# Mutations in a nanobody designed against a UspA domain-containing protein

The starting design is a 125-residue nanobody (VHH) modelled against a UspA domain-containing protein from Actiniaria, the sea anemones. All structures and binding outcomes are computed, and none has been tested experimentally.

Target sequence: MASEEPKKVRRILLPIDSSKHSEDAFEWYVNNMHHEEDELILVHVLDSAAIQTRVSSHGLVDDEFKNEMNKGLKEVKALEEKYKTKAETASLKAKIEVRGGKPGETICQCSKDEHCDLILMGSRGLGSIRRTILGSVSDYVLHHAHVPTIIIPKK

Starting design: QVQLVESGGGVVQPGRSLRLSCAASGSISNIRKMGWYRQAPGKQRELVASIRIADGSTNYADSVKGRFTISRDNSKNTMYLQMNSLKPEDTAVYYCYANALEPISPRTFIAEDYWGQGTQVTVSS

Predicted structure:
């Protein structure tokens, strides 16, 4: 039975991308942690440093650059639709945020902006730190976040 | 670092009962959820039953509802699966499962899954 006092709403930040690690972390949340009053913030970071390097290399915007931009936008839209469907299927209270910037910094800032209580993220396991379960983004987040972080290792 | 040891498996006739036990040891205070999975030959491992430590809420696969009961004895750190009205399709290796949040720093946890070695349950006439 529900208690006579309402449970406090948890606001949970979960970074997403097209990776299996992102999917595994989402499924872990649904299967192991979800409460019906949770508010889930799904954040995708567009790494602006890679875009700036490409613009500098070309010197001007041409058709090839425009085609790559359009491909990137389609990929972001596909990611948003994928996770909107996943959230609806699991009956979650979720919203999707897309932000530009460096991934670790942007994740930490988004958690502050959205007043999150918790960051839940997958581990790539094989990023630049091949011998650990943490990727470089996860490592940055755990050292700089102001809220607890749960790491979901690759299975 | 959680260790899980199953016991209670065996061969029984259809319609009979069996009780599985899972003793947990090690860093058991980190466990958030315990449960039973099973795997029949040629099939994927499937959830049978689970229980949350914090509130005792349970979850059952549809195929076992009304026949199986999961329970836990906090004083012995032991989880049980009472299996009644057993059917041949319940034949499988049953695995004890636990999910824990392991602290790696004061503010950071890693979600870890722990599995027992499995115990065979065979239901045949």
């Amino acid at each position: 039975m529900a208690s006579e006092e309402p449970k406090k709403v948890r606001r949970i930040l979960l970074p997403i991308d097209s990776s299996k690690h992102s999917e595994d972390a989402f499924e872990w949340y649904v299967n192991n942690m979800h409460h019906e009053e949770d508010e889930l913030i799904l954040v995708h970071v567009l790494d602006s440093a890679a875009i700036q390097t490409r613009v500098s290399s070309h010197g001007l915007v041409d058709d090839e650059f425009k085609n790559e931009m359009n491909k990137g936008l389609k990929e972001v839209k596909a990611l948003e639709e994928k996770y909107k469907t996943k959230a609806e299927t699991a009956s979650l209270k979720a919203k999707i945020e897309v932000r530009g910037g460096k991934p670790g910094e942007t994740i930490c800032q988004c958690s502050k902006d959205e007043h999150c209580d918790l960051i839940l993220m997958g581990s790539r396991g094989l990023g630049s730190i091949r011998r650990t379960i943490l990727g470089s983004v996860s490592d940055y987040v755990l050292h700089h976040a102001h809220v607890p972080t749960i790491i979901i290792p690759k299975k | 670092q959680v260790q899980l040891v199953e016991s209670g498996g065996g061969v029984v006739q259809p319609g009979r009962s069996l009780r599985l036990s899972c003793a947990a040891s090690g860093s058991i205070s980190n466990i958030r959820k315990m449960g039973w999975y099973r795997q029949a030959p040629g099939k994927q491992r499937e959830l049978v039953a689970s229980i949350r430590i914090a509130d005792g809420s349970t979850n059952y696969a549809d195929s076992v509802k009304g026949r199986f009961t999961i329970s836990r004895d906090n004083s012995k750190n032991t989880m049980y699966l009472q299996m009644n009205s057993l059917k041949p399709e319940d034949t499988a290796v049953y695995y004890c499962y636990a999910n824990a949040l392991e602290p790696i720093s004061p503010r950071t946890f890693i979600a870890e899954d722990y599995w027992g070695q499995g115990t065979q349950v065979t239901v045949s006439s």

Numbering is sequential along each chain rather than by an antibody scheme. The binder's CDR3 runs alongside a target strand, with R107, F109 and A111 forming backbone hydrogen bonds to target T149 and I151. Binder N99, L101 and A111 pack against the target's helical W28. In CDR1, R32 and K33 hydrogen-bond to target N32 on that helix, while R52 in CDR2 reaches the backbone of target H34 in the following loop.

Each mutant is made from, and compared with, the best design so far, called the reference. All mutations are in the binder.

## 1. R107->Q

The R107->Q mutant shows essentially unchanged predicted binding. In CDR3, arginine packs against target H146 and hydrogen-bonds to its backbone. Glutamine gives up those contacts but preserves the backbone pairing with target T149, which suggests that the pairing matters more than the side chain's reach. The reference keeps R107.

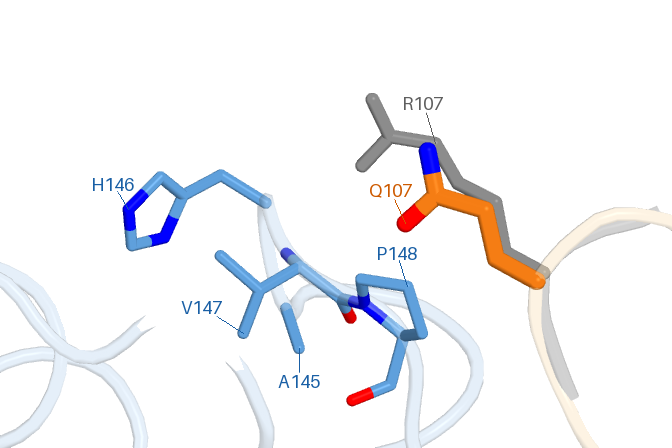
R107->Q beside target H146, V147 and P148, with the old side chain gray, the new one orange and target residues blue. In every panel, a dashed line is a polar contact in that particular model; only those that persist from model to model count as bonds in the text.

## 2. R107->E and I110->Q

Together, R107->E and I110->Q seem to hurt predicted binding severely. No reliable complex is obtained, so the new contacts are unknown. Glutamate reverses the charge beside target H146, and glutamine puts a polar group where isoleucine packs on target I151 and P153. Since position 107 tolerates a neutral substitute, either the negative charge or the loss of isoleucine could be responsible. Neither mutation is kept.

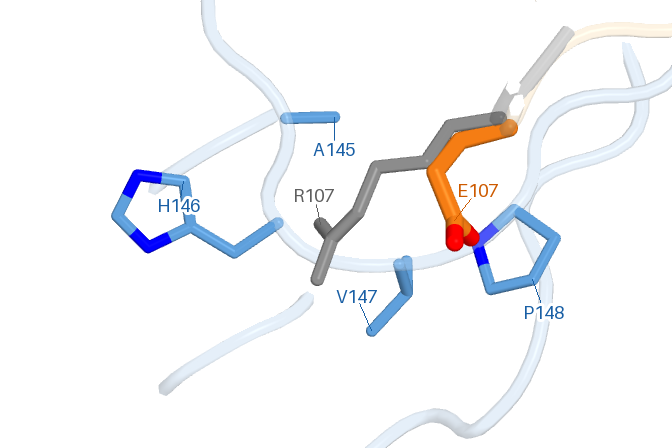
R107->E with target A145, H146, V147 and P148.

## 3. K33->T and F109->I

K33->T with F109->I likely disfavors complex formation. In CDR1, threonine retains lysine's hydrogen bond to target N32 but loses the one to the backbone of target N31. In CDR3, I109 maintains the strand pairing and adds packing on target I150. That added contact does not make the pair an improvement, and the cost cannot be assigned to either mutation. The reference stands.

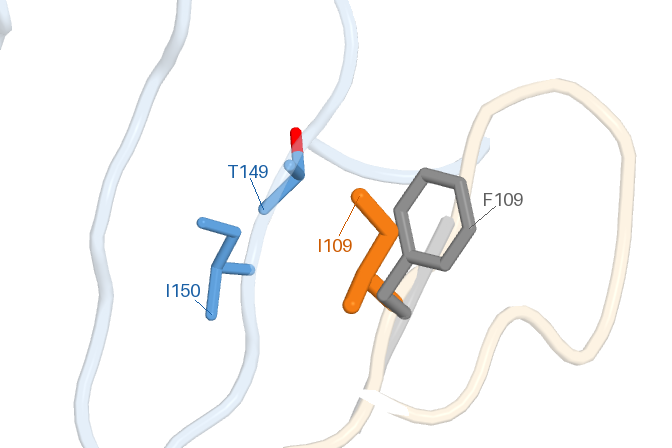
F109->I with target T149 and I150.

## 4. F109->A

If F109->A is made, binding is predicted to be poorer. The backbone hydrogen bonds to target T149 and I151 persist, so the contacts do not explain the decline. Phenylalanine favors an extended backbone more than alanine does and may help hold CDR3 in shape. F109 stays.

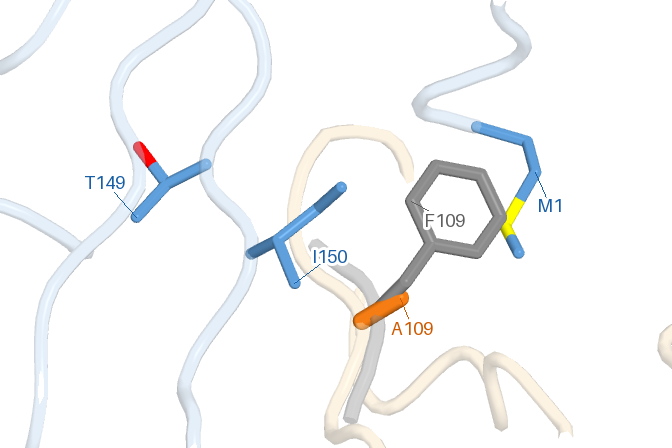
F109->A with target M1, T149 and I150.

## 5. R52->K

For R52->K, predicted binding is stronger than that of the reference. Lysine preserves the CDR2 hydrogen bond to the backbone of target H34 and adds packing on target N32. Its slimmer tip may fit the end of the helix more closely than arginine's broad guanidinium group, while still offering a positive charge to exposed carbonyls. This mutant becomes the reference.

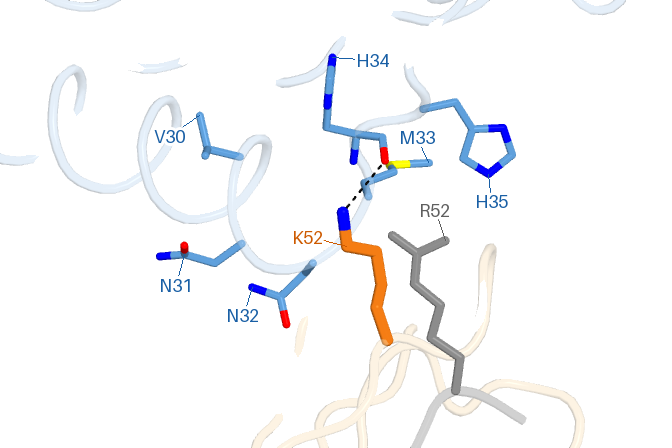
R52->K with target residues V30 through H35.

## 6. K52->N and N99->I

The mutant combining K52->N and N99->I shows reduced predicted binding. The shorter N52 loses lysine's contacts with target N32 and H34 and only grazes target H35. In CDR3, I99 packs on target W28 and N32 but cannot form the hydrogen bond that asparagine makes to W28 in the reference. Either loss could contribute, and both mutations are dropped.

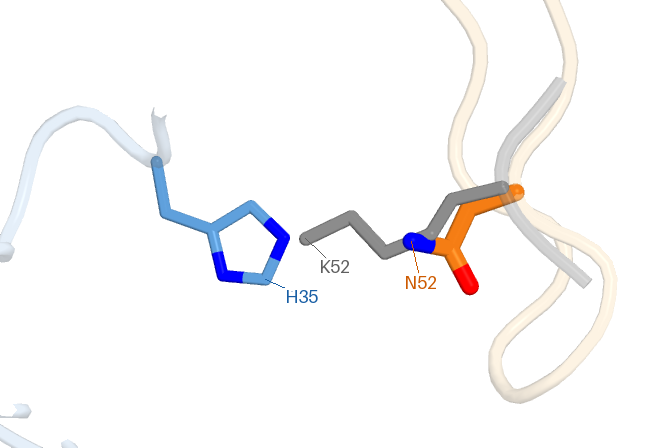
K52->N near target H35, with the old binder laid onto the new pose.

## 7. K33->Y

K33->Y seems highly damaging to predicted binding, and the model finds no dependable binding arrangement. In the current reference, K33 makes only marginal contact with target N31 and N32, so lost interactions are an unlikely explanation. More plausibly, a rigid aromatic ring has too little room against the helix. The mutation is discarded.

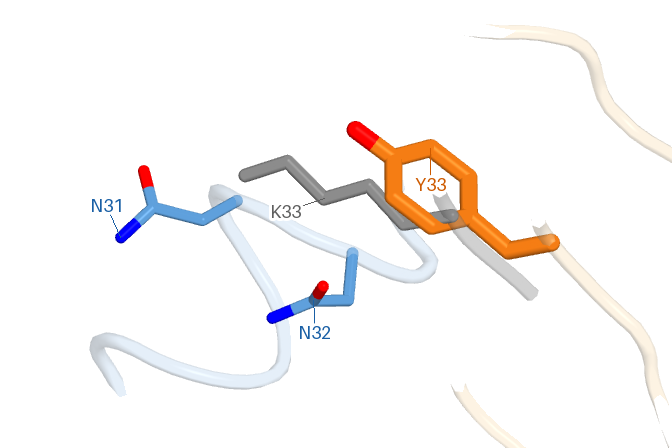
K33->Y with target N31 and N32.

## 8. A54->T

A54->T likely works against complex formation. In CDR2, alanine just brushes target H35, whereas threonine has no consistent partner. The packing of binder K52 on target N32 also disappears, suggesting that the branched side chain disturbs the placement of the loop. The reference is retained.

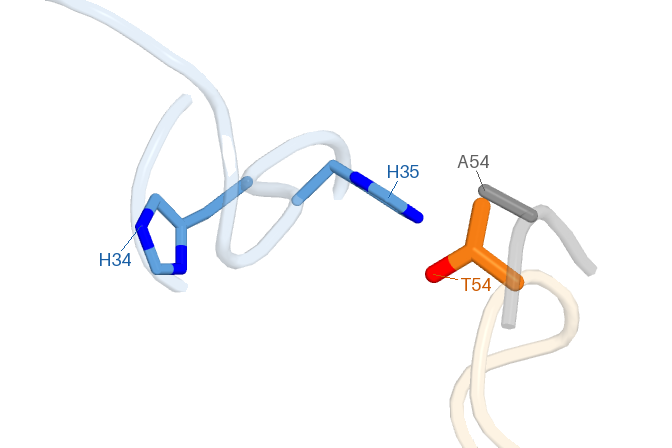
A54->T with target H34 and H35.

## 9. K33->Q and A111->F

With K33->Q and A111->F, binding is expected to be much poorer. The complex cannot be placed with confidence. A111 packs against target W28 while its backbone pairs with target I151, so a phenyl ring here could push CDR3 off the strand. Glutamine also changes the contact surface facing target N31 and N32, and the effects cannot be separated. Neither is carried forward.

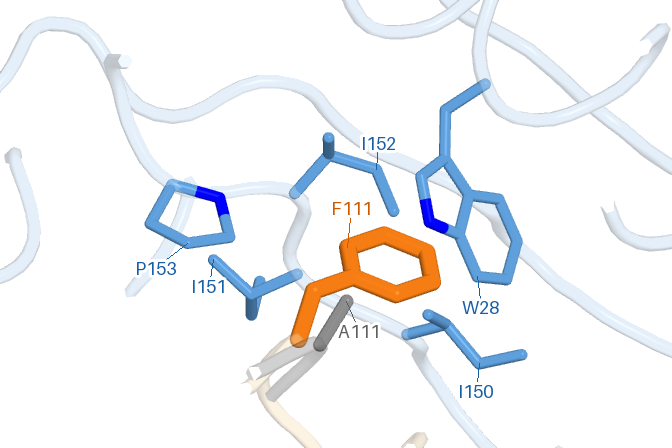
A111->F with target W28 and I150 through P153, the mutant laid onto the earlier design's pose.

## 10. K52->F and F109->W

For K52->F with F109->W, predicted binding falls far below that of the reference, with no trustworthy pose. Phenylalanine cannot supply lysine's side-chain hydrogen bond to the backbone of target H34, and tryptophan adds bulk to the segment paired with target T149 and I151. Either could upset the interface. K52 and F109 remain.

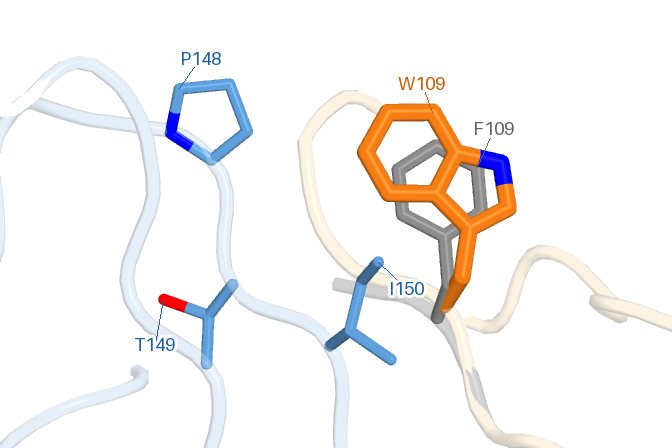
F109->W with target P148, T149 and I150.

## 11. R32->I and A54->R

The mutant carrying R32->I and A54->R shows improved predicted binding. Binder R32 has only slight contact with target N32 in the reference, whereas I32 packs on both W28 and N32 of the target. Binder K33 also regains its hydrogen bond to target N32. R54 lies near target R10, a pairing of like charges with no evident benefit. Hydrophobic packing on the tryptophan is the more plausible source of the gain, though it is not isolated. Both mutations enter the reference.

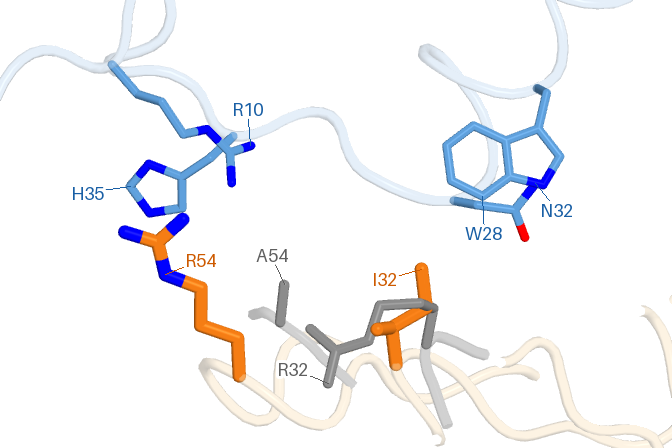
A54->R and R32->I with target R10, W28, N32 and H35.

## 12. A111->P

A111->P seems to matter little for predicted binding. Proline has no amide hydrogen, and the backbone bond to target I151 is lost, as is the packing of binder N99 on target W28. Its compact ring keeps contact with W28 and adds packing on target I152 and P153, which may compensate. The reference keeps alanine.

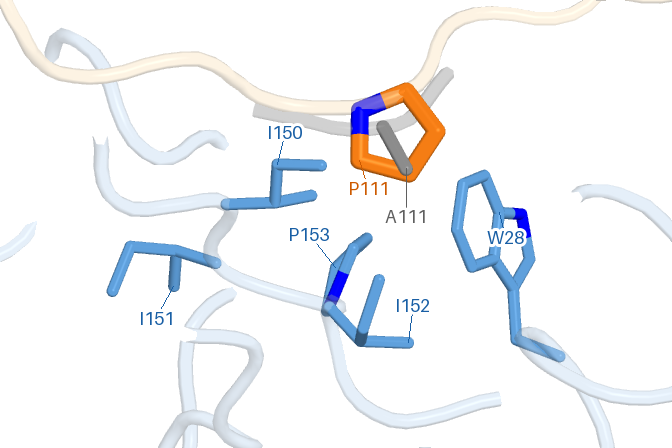
A111->P with target W28 and I150 through P153.

## 13. K33->S and D55->Y

K33->S with D55->Y likely favors complex formation. Serine loses the bond to the backbone of target N31 but still hydrogen-bonds to and packs on target N32. In CDR2, tyrosine replaces aspartate against target H35, offering the histidine a broader, aromatic surface. Elsewhere, binder K52 gains a hydrogen bond to the backbone of target V30 and packing on target M33, and binder Y97 gains a hydrogen bond to target N32. The small serine may let the binder settle closer, although the credit belongs to the pair. This mutant is the new reference.

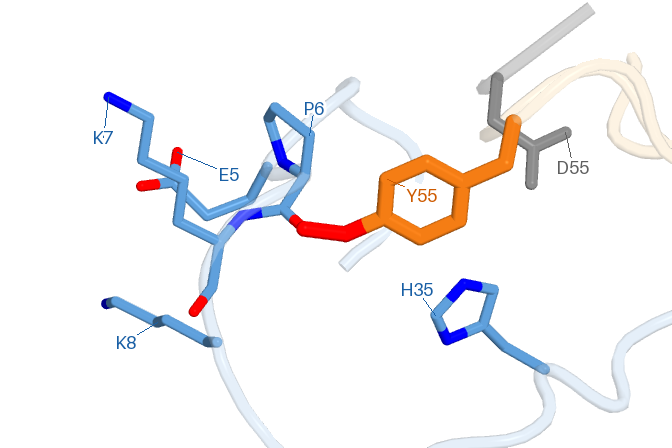
D55->Y with target H35 and residues E5 through K8.

## 14. N99->S and E112->L

If N99->S and E112->L are made, predicted binding is comparable. Serine preserves the hydrogen bond to target W28 and the packing on target N32, but no longer packs on W28. Leucine gives up the packing and backbone hydrogen bond that E112 makes with target I129. This suggests that the glutamate's hold on that target loop is dispensable. The reference is unchanged.

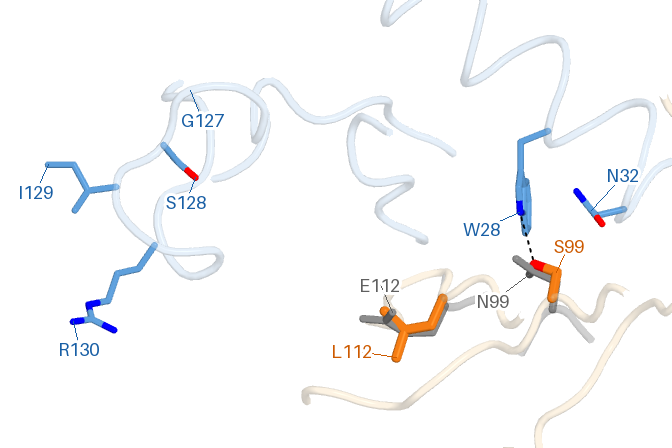
N99->S and E112->L with target W28, N32 and G127 through R130.

## 15. K52->Y and Y55->L

For K52->Y with Y55->L, predicted binding is much weaker than that of the reference. Y52 packs on target N32, M33 and H34 and hydrogen-bonds to the H34 backbone, but loses the bond to target V30. L55 still packs on target H35. So many contacts survive that they do not readily explain the size of the drop. Losing lysine's charge at the helix end, or the ring at position 55, may contribute. Both mutations are rejected.

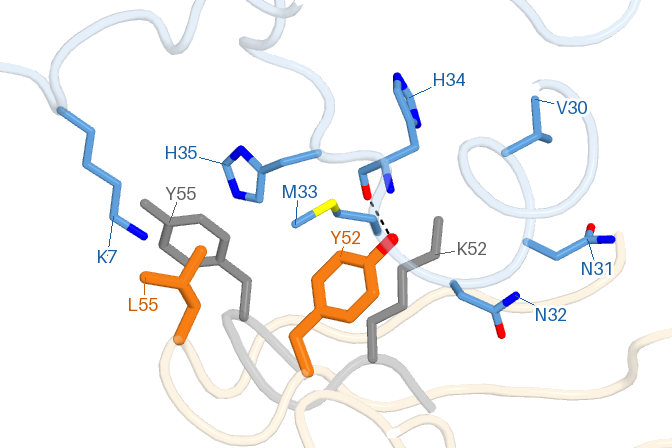
K52->Y and Y55->L with target K7 and V30 through H35.

## 16. E102->L and A111->W

The mutant with E102->L and A111->W shows sharply reduced predicted binding and no well-defined complex. In the reference, E102 in CDR3 packs on target I129, and A111 fits against target W28 and I152. Crowding by tryptophan would be consistent with the phenylalanine-containing mutant and the tolerance of compact proline, but an effect of L102 cannot be excluded. Neither is retained.

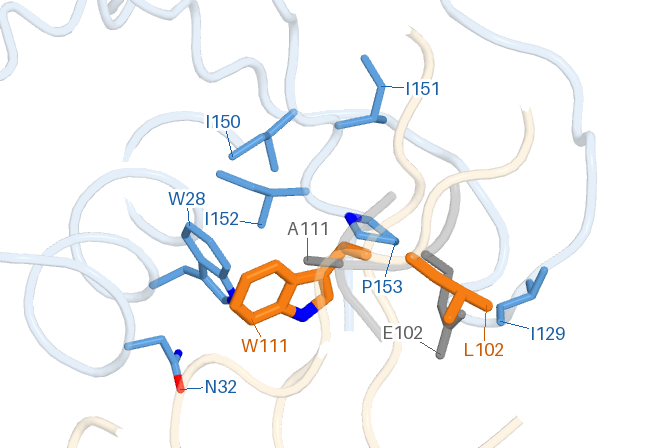
A111->W and E102->L with target W28, N32, I129 and I150 through P153, the mutant laid onto the earlier design's pose.

## 17. R54->G and L101->Y

R54->G and L101->Y together seem to hurt predicted binding greatly. Neither new residue keeps a stable contact with the target. Leucine packs against target W28 and I150, bridging helix and strand, and the larger tyrosine may not fit that space. Glycine removes the like charge near target R10 but may also loosen CDR2. The reference holds.

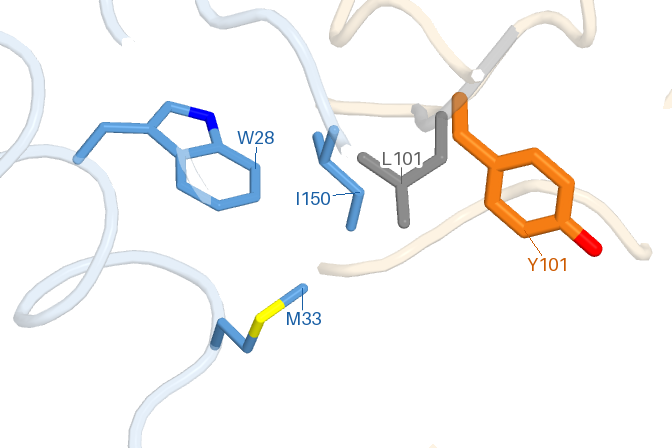
L101->Y with target W28, M33 and I150.

## 18. R54->I and I110->D

R54->I with I110->D likely disfavors complex formation strongly, and no credible pose emerges. Aspartate replaces hydrophobic packing on target P153 with a charge, in a residue poorly suited to strands. Isoleucine at 54 is branched like the unfavorable threonine, so either mutation could be at fault. Neither is adopted.

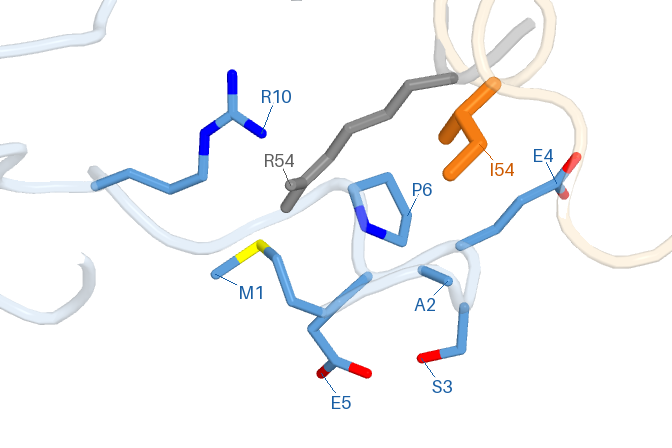
R54->I with target M1 through P6 and R10, the mutant laid onto the earlier design's pose.

## Final design

The best design is mutant 13, which carries R32->I, K33->S, R52->K, A54->R and D55->Y. Its predicted binding is far better than that of the start, and its interface is modelled with confidence. CDR3 keeps its original sequence, and its D113 forms a salt bridge with target K155.

Final sequence: QVQLVESGGGVVQPGRSLRLSCAASGSISNIISMGWYRQAPGKQRELVASIKIRYGSTNYADSVKGRFTISRDNSKNTMYLQMNSLKPEDTAVYYCYANALEPISPRTFIAEDYWGQGTQVTVSS

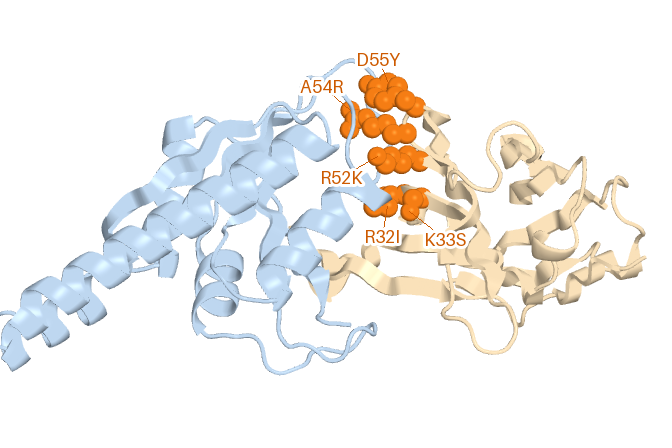
The whole final complex, with the target pale blue, the binder pale orange and side chains that differ from the start as orange spheres.

## What the target wants from a binder

The predictions favor a CDR3 that pairs with the target strand at T149 and I151, with phenylalanine at binder position 109, a hydrophobic residue at 110 and a compact one at 111. Around target W28, they favor aliphatic side chains at 32 and 101 and a small hydrogen-bonding residue at 99. The side-chain contacts of R107 and E112 appear less important.

At the end of the target helix, the predictions favor lysine at 52 to reach the V30 and H34 backbone, serine at 33 against target N32, and tyrosine at 55 against target H35. Arginine at 54 is accommodated, without clear evidence that it helps.

The clearest things to avoid, each tested alone, are tyrosine at 33, threonine at 54 and alanine at 109. Aromatic rings at 52, 101 or 111 and polar or charged residues at 110 also accompany large predicted losses, although that evidence comes only from paired mutations.